Scientist: Which surface of the target does this minibinder cover? The target is an archaeal DUF302 domain-containing protein, and the binder has 71 residues.

Target: MYGHKKQIDAGFEETVSRTKEALKAEGFGILTEIDVKATLKKKLDVEWDKYIILGACNPPFAYKALQAEKEIGLMLPCNVIVYEESGRVFVSAILPTQAMGMIDNPELKDIAVQVEEKLKKTIDNV

Starting binder: GNASKEDKKFFKKEMKELKKLGKKLKKKGFSKKQIAYIGFNAFLNILAAVDLDDEDREEGREFLKELIKAA

The two are predicted to dock like this:
Amino acid sequence: MYGHKKQIDAGFEETVSRTKEALKAEGFGILTEIDVKATLKKKLDVEWDKYIILGACNPPFAYKALQAEKEIGLMLPCNVIVYEESGRVFVSAILPTQAMGMIDNPELKDIAVQVEEKLKKTIDNV
Amino acid sequence: GNASKEDKKFFKKEMKELKKLGKKLKKKGFSKKQIAYIGFNAFLNILAAVDLDDEDREEGREFLKELIKAA
């Protein structure tokens, strides 16, 4: 299990907007945004359902994480996705404690727990 | 699109590094699904950064098929 996932009873575009607001409420900025459907169509001529990846960053936690372990930058920013599947819309946030298992650093682990709590709260409030 | 020599060099280098990351994650005990998840995000960032010629576009499609198969 890589993410904390929730089905949203709203359209894709509304869910994306609500997700961005929920992220901001928990102190996350959105550093990157990838429209997967558009990107795969443009670059590979592949059809894909509505799917967006938001690269979320909480600057105080990101700063602490990079101080504790420079290689964590390979896993940053934290991804939150919104996607459509069979007419249903889902939002899911990465679980840092599950994703960072390749990096064995106790200080980073503690930071990951705190970020994860905020991401879970974000998803619960979408 | 209009793939430059620089774009082609970037794509080849980054795809090579992405495959190396996949091997490193496998040695660390990550599952195929975990590796595919991490690889998908990295792959999209590579695609967003460059234009591809037909040869590289086909390589990209094959890599995408491998990610889906692993998921």
């Amino acid at each position: 299990m890589y993410g904390h996932k929730k089905q949203i009873d709203a359209g894709f575009e509304e869910t994306v907007s609500r997700t961005k607001e929920a992220l901001k409420a928990e102190g996350f900025g959105i550093l990157t945004e990838i429209d997967v459907k558009a990107t795969l169509k443009k670059k590979l001529d592949v059809e894909w359902d509505k799917y967006i990846i938001l690269g979320a960053c909480n600057p105080p936690f990101a700063y602490k994480a990079l101080q504790a372990e420079k290689e964590i930058g390979l896993m940053l920013p934290c991804n939150v996705i919104v996607y459509e599947e069979s007419g249903r819309v889902f939002v899911s946030a990465i679980l840092p404690t599950q994703a960072m298992g390749m990096i064995d650093n106790p200080e980073l682990k503690d930071i990951a727990v705190q970020v994860e709590e905020k991401l879970k709260k974000t998803i619960d409030n979408v | 699109g209009n793939a430059s020599k620089e774009d082609k060099k970037f794509f080849k280098k980054e795809m090579k590094e992405l495959k190396k990351l996949g091997k490193k994650l496998k040695k660390k005990g990550f599952s195929k699904k975990q590796i595919a998840y991490i690889g998908f995000n990295a792959f999209l960032n590579i695609l967003a950064a460059v234009d591809l010629d037909d040869e590289d576009r086909e390589e990209g499609r094959e890599f995408l098929k491998e990610l889906i198969k692993a998921a």

Colleague: It covers a largely hydrophobic surface, from target Val36, Leu40 and Leu44 across to Met75 and Ile94, bordered by charged Lys43 and Glu71. All structures and mutation effects here are computed predictions, not measurements.

Scientist: The first step mutates binder Leu47 to Ser, Ala48 to Val and Arg57 to Trp. Leu47 and Arg57 rest against target Lys43 and Leu44, and Ala48 grazes that lysine. Weaker or stronger?

Colleague: Far weaker, in the prediction. No reliable bound arrangement emerges. Lost leucine packing could be responsible, but the three mutations can't be separated.

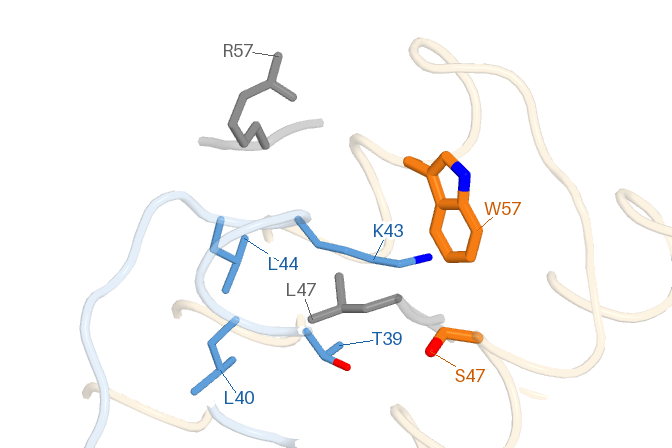
Leu47 to Ser and Arg57 to Trp near target Lys43 and Leu44, with old side chains gray, new ones orange and target residues blue. Dashes in these pictures mark polar contacts in a single prediction; the text goes by what most predictions agree on, which may be fewer bonds.

Scientist: Back on the starting design, what happens to affinity with Leu47 to Glu alone? Besides packing, that leucine makes a backbone hydrogen bond to target Lys43.

Colleague: Predicted affinity falls sharply, again without a dependable placement. Even near a lysine, a carboxylate apparently can't replace nonpolar packing.

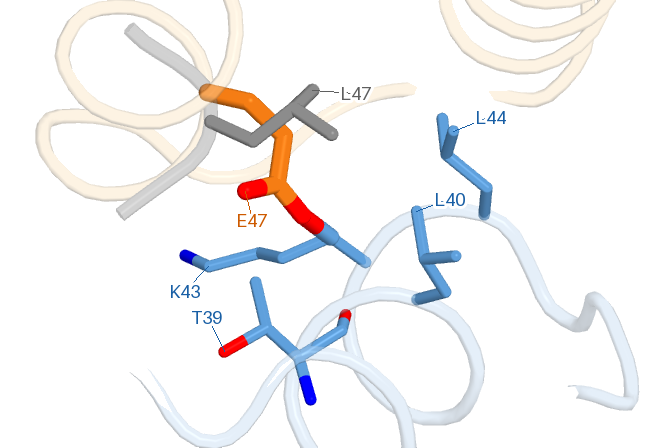
Leu47 to Glu beside target Thr39, Leu40, Lys43 and Leu44.

Scientist: Characterise Gly22 to Ala with Leu44 to Lys. Binder Gly22 has no stable contact, while binder Leu44 sits against target Ile34, Val36 and Leu40.

Colleague: Very unfavourable: modelled binding suffers badly, and the complex is uncertain. Burying a charge among those hydrophobic residues is the likely cost, though the lysine isn't tested alone.

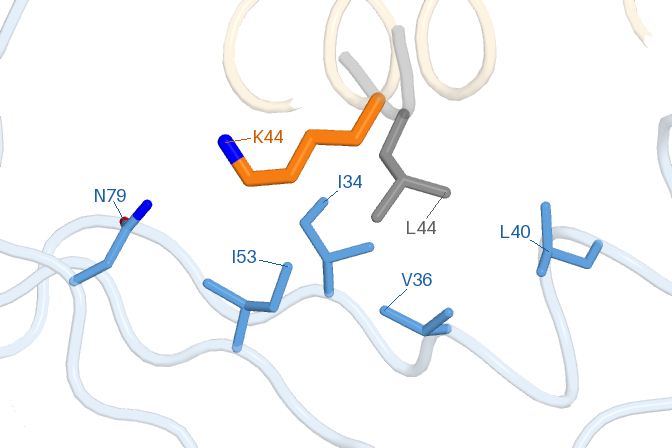
Binder Leu44 to Lys among target Ile34, Val36 and Leu40.

Scientist: Does Leu44 to Met, in that same patch, make a better binder?

Colleague: Yes, it is predicted to, and this becomes the current lead. Methionine keeps those contacts and adds target Thr39. Its longer, flexible chain probably fits the patch while staying nonpolar.

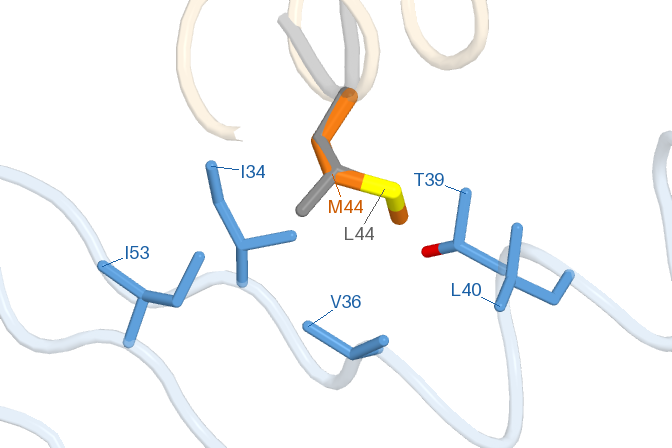
Binder Leu44 to Met among target Ile34, Val36, Thr39 and Leu40.

Scientist: What would you expect from Leu52 to Val, Arg57 to Lys and Ile68 to Lys? Leu52 skims target Lys43 and Leu44, Arg57 now hydrogen-bonds to that lysine's backbone, and Ile68 lies against target Trp48.

Colleague: I'd expect stronger binding, and all three join the current lead. Val52 settles against target Lys43 and Leu44, Lys57 only brushes them, and Lys68 still meets Trp48. Binder Tyr37 gains a hydrogen bond to target Asn79, while binder Asp51 loses its salt bridge to Lys43. Closer loop packing may help, but no single mutation can be credited.

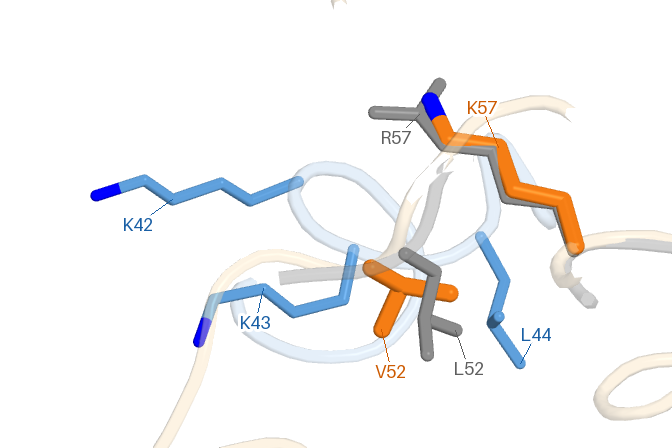
Arg57 to Lys and Leu52 to Val beside target Lys43 and Leu44.

Scientist: Is Ala42 to Lys with Val50 to Thr deleterious? Ala42 has no regular partner, and Val50 makes a backbone hydrogen bond to target Lys43.

Colleague: No, it is predicted to be advantageous, and both are kept. Thr50 retains that bond, and binder Lys42 hydrogen-bonds to the backbone of target Leu74. Binder Met44 and Asn45 also reach target Ile53 and Ile34, respectively. These additions may together explain the gain.

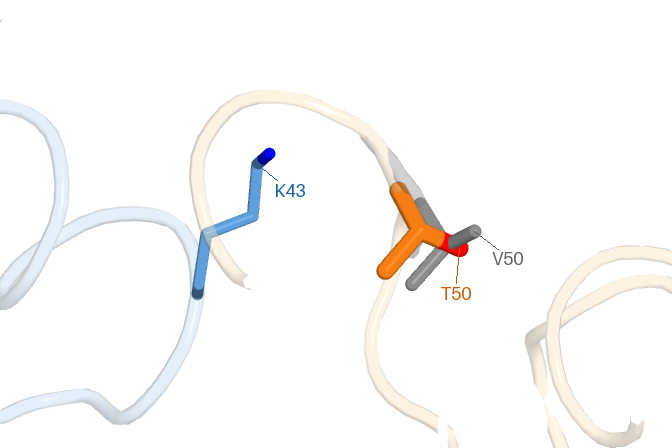
Val50 to Thr beside target Lys43.

Scientist: Weaker or stronger with Ile38 to Val, Phe40 to Trp and Gly60 to Tyr? On the target, Ile38 contacts Met75, Phe40 contacts Val36, Tyr51 and Ile53, and Gly60 grazes Leu44.

Colleague: Weaker, as modelled. Val38 and Tyr60 keep the old contacts, but Trp40 trades target Ile53 for Trp48, and binder Met44 loses target Thr39. The larger ring may shift the packing, though the other mutations could contribute.

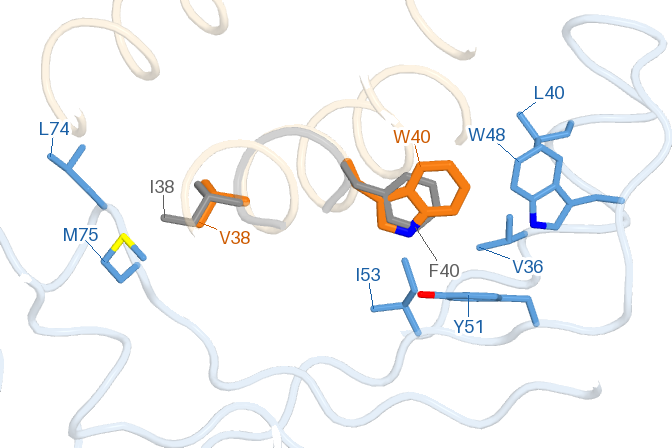
Phe40 to Trp and Ile38 to Val with target Val36, Trp48, Tyr51, Ile53 and Met75.

Scientist: How does affinity change with Met44 to Phe and Asn45 to Phe? Met44 spans target Ile34, Val36, Thr39, Leu40 and Ile53, and Asn45 touches Ile34.

Colleague: Predicted affinity falls. Phe44 misses target Ile53, Phe45 meets target Thr32 instead of Ile34, and binder Phe40 loses target Val36. Adjacent rigid rings may crowd this patch.

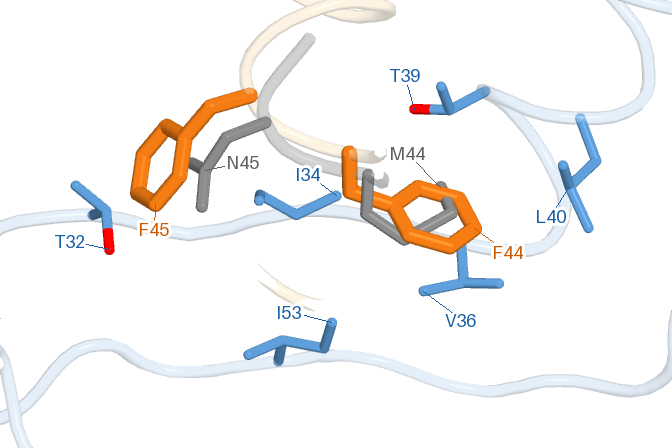
Met44 to Phe and Asn45 to Phe near target Thr32, Ile34, Val36 and Ile53.

Scientist: Characterise Lys24 to Asn with Gly29 to Trp. Lys24 forms a salt bridge with target Glu71, and Gly29, in a loop, brushes target Met102.

Colleague: Unfavourable: computed binding suffers. The bridge goes, and tryptophan adds no real packing on Met102. Either could matter, though the loop may need glycine's backbone freedom.

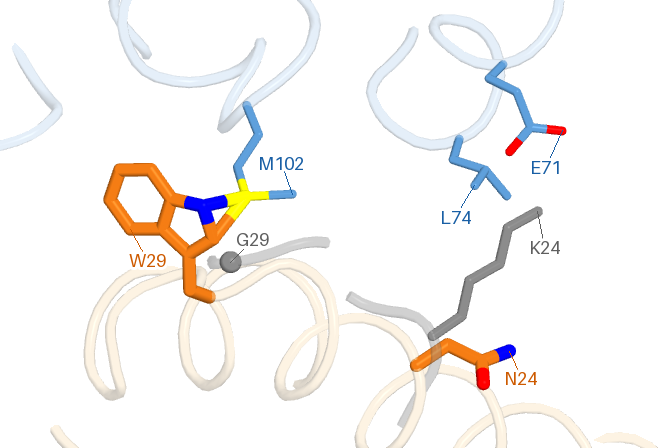
Gly29 to Trp and Lys24 to Asn with target Glu71, Leu74 and Met102.

Scientist: Does Lys32 to Asp make a better binder? That lysine has no lasting target contact.

Colleague: No, it is predicted to be about the same, so the current lead stays. Asp32 finds no partner either. Binder Lys24 loses its bridge to target Glu71, suggesting that the bridge contributes little.

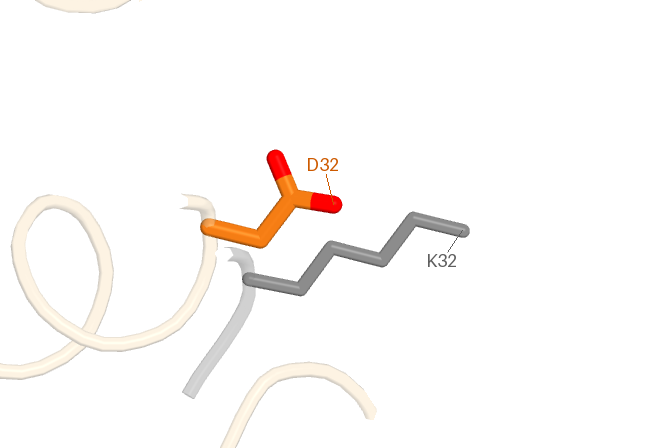
Lys32 to Asp, with no target residue close enough to draw.

Scientist: What would you expect from Lys24 to Glu and Phe30 to Asn? Lys24 pairs with target Glu71, and Phe30 covers target Met75, Met100 and Gly101.

Colleague: Little change in predicted binding, and neither is kept. Glu24 has no partner and Asn30 only skims target Met102, while binder Gln34 moves its hydrogen bond from the backbone of target Gln98 to that of Ala99. The lost contacts seem dispensable, which points toward Gly29 to Trp as the earlier problem.

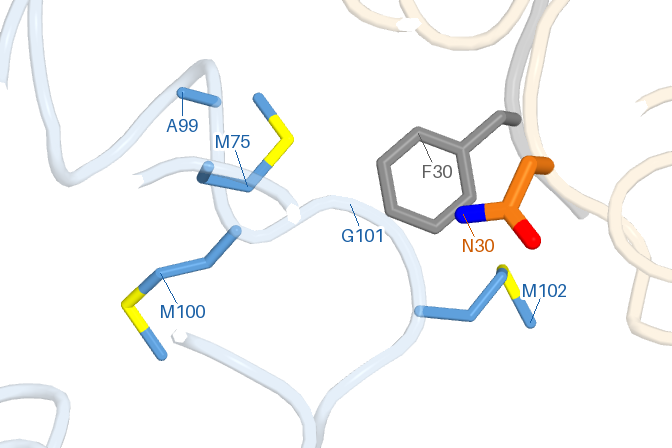
Phe30 to Asn near target Met75, Met100, Gly101 and Met102.

Scientist: Is Phe40 to Leu deleterious? The ring sits against target Val36, Tyr51 and Ile53.

Colleague: Yes, the prediction is deleterious. Leucine just grazes Tyr51, and binder Met44 and Asn45 lose target Ile53 and Ile34. Hydrophobicity alone seems insufficient without phenylalanine's size and shape.

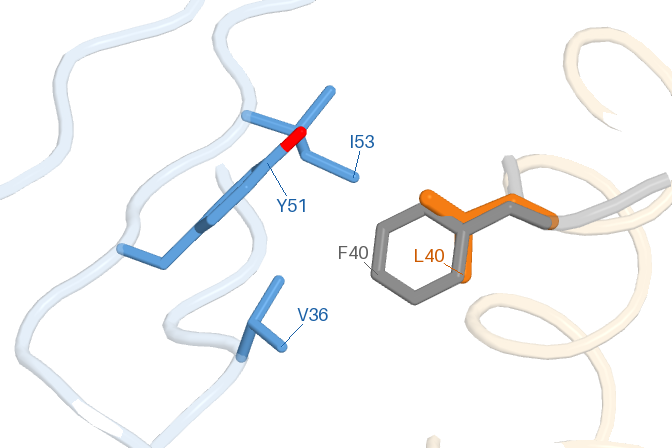
Phe40 to Leu beside target Val36, Tyr51 and Ile53.

Scientist: The next step mutates binder Lys42 to Arg and Leu64 to Asp. Lys42 bonds to the backbone of target Leu74, and Leu64 nestles against target Leu40 and Trp48. Weaker or stronger?

Colleague: Far weaker, by prediction. Arg42 loses the bond, and Asp64 replaces hydrophobic packing with a hydrogen bond to Trp48. That probably can't repay stripping water from a carboxylate, although the arginine may share the blame.

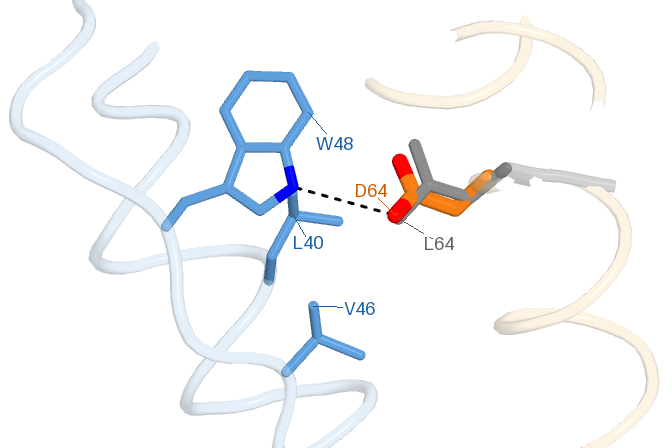
Leu64 to Asp near target Leu40, Val46 and Trp48.

Scientist: Describe the affinity change for Thr50 to Ser. The threonine makes a backbone hydrogen bond to target Lys43.

Colleague: Predicted affinity holds about steady, and the current lead keeps threonine. Serine preserves the bond, which presumably depends little on the side chain.

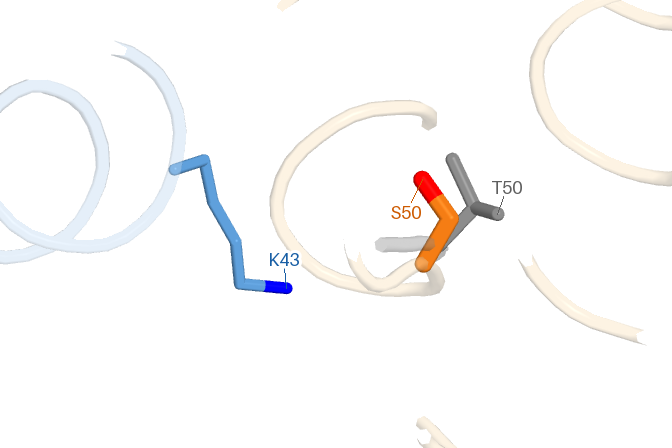
Thr50 to Ser beside target Lys43.

Scientist: Characterise Gly29 to Val alone, where glycine lightly touches target Met102.

Colleague: Unfavourable: predicted binding suffers. Valine makes fuller contact with Met102, and the bridge to target Glu71 goes, but that loss is tolerated elsewhere, so contacts don't explain this. As with tryptophan, the loop may prefer glycine's geometry.

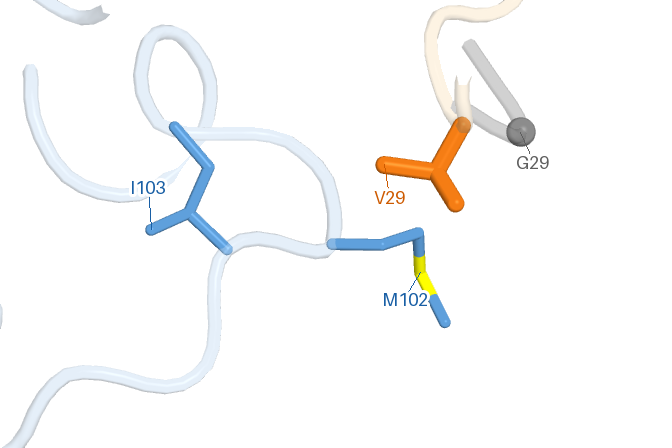
Gly29 to Val near target Met102 and Ile103.

Scientist: Do Gln34 to Phe and Gly39 to Ala make a better binder? Gln34 touches target Tyr2 and bonds to the backbone of Gln98, while Gly39 has no consistent contact.

Colleague: Yes, in the prediction, and both enter the current lead. Phe34 lies against target Tyr2, Met75 and Ala99, and binder Ser31 gains a hydrogen bond to Tyr2. Ala39 still has no partner. The ring may bury more nonpolar surface while alanine steadies the helix, but their shares are unknown.

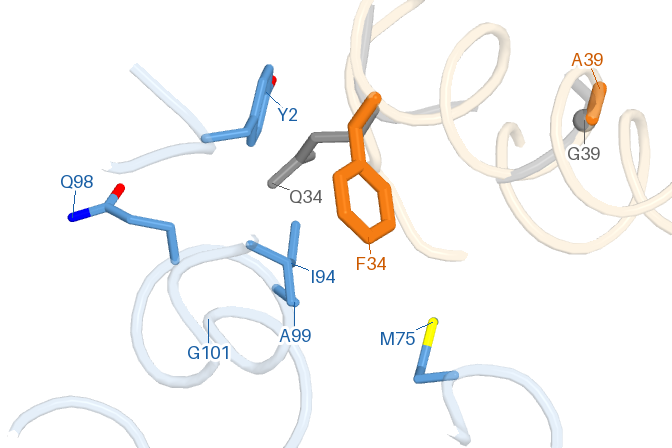
Gln34 to Phe and Gly39 to Ala with target Tyr2, Met75, Gln98 and Ala99.

Scientist: What would you expect from Phe43 to Ser with Leu47 to Phe? Both old residues contact target Leu44, and Leu47 also meets target Thr39 and Lys43.

Colleague: I'd expect weaker binding. Ser43 loses contact, and Phe47 shifts onto target Leu40 and Leu44, keeping its backbone bond. Binder Asn41 also loses its hydrogen bond to target Asn79. Removing one ring and adding another may unsettle the helix's fit.

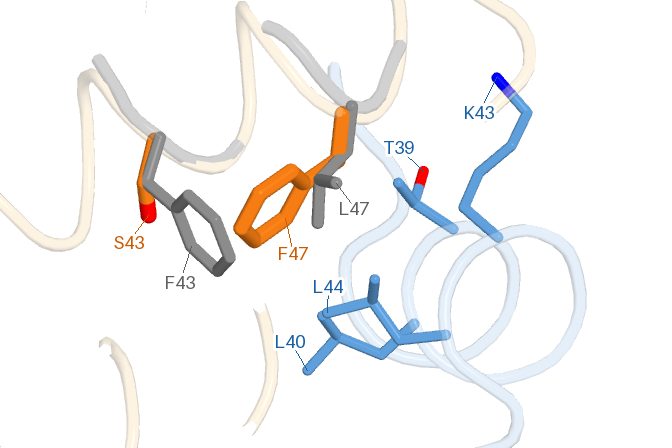
Leu47 to Phe and Phe43 to Ser near target Thr39, Leu40, Lys43 and Leu44.

Scientist: Is Leu47 to Asp deleterious, given that leucine's packing against target Thr39, Lys43 and Leu44?

Colleague: Yes, severely so in the prediction, which yields no trustworthy complex. As with glutamate, a charge probably can't occupy this nonpolar seat.

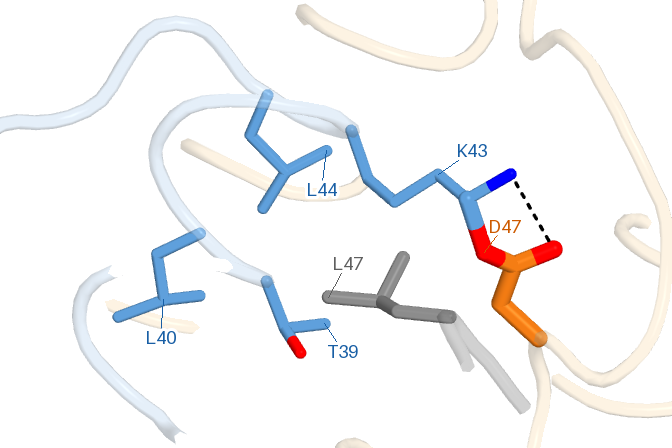
Leu47 to Asp beside target Thr39, Leu40, Lys43 and Leu44.

Scientist: Which design is best overall?

Colleague: The one carrying Gln34 to Phe, Gly39 to Ala, Ala42 to Lys, Leu44 to Met, Val50 to Thr, Leu52 to Val, Arg57 to Lys and Ile68 to Lys. It is predicted to bind far better than the start, with a confidently modelled interface.

Final binder: GNASKEDKKFFKKEMKELKKLGKKLKKKGFSKKFIAYIAFNKFMNILAATDVDDEDKEEGREFLKELKKAA

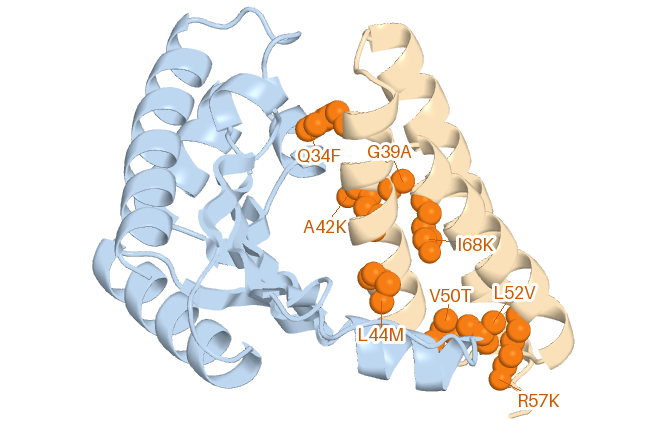
The final complex, with the target pale blue, the binder pale orange and side chains that differ from the start as orange spheres.

Scientist: So what does this target want from a binder?

Colleague: The predictions favour a closely fitted hydrophobic face on the binder's second helix: phenylalanine at 40 against target Val36, Tyr51 and Ile53, flexible methionine at 44, and leucine at 47 against target Lys43 and Leu44. Grouped mutations also support phenylalanines at binder 34 and 43, and leucine at 64 beside target Trp48. Binder Tyr37 and Ile38 extend the packing, while Asn41 hydrogen-bonds to target Asn79, and Leu47 and Thr50 make backbone bonds to target Lys43.

Binder positions 24, 30, 32 and 50 appear more tolerant. The predictions favour keeping glycine at 29 and avoiding a smaller residue at 40, acids at 47 and, on less direct evidence, charges at 44 or 64 and bulkier rings in the central patch.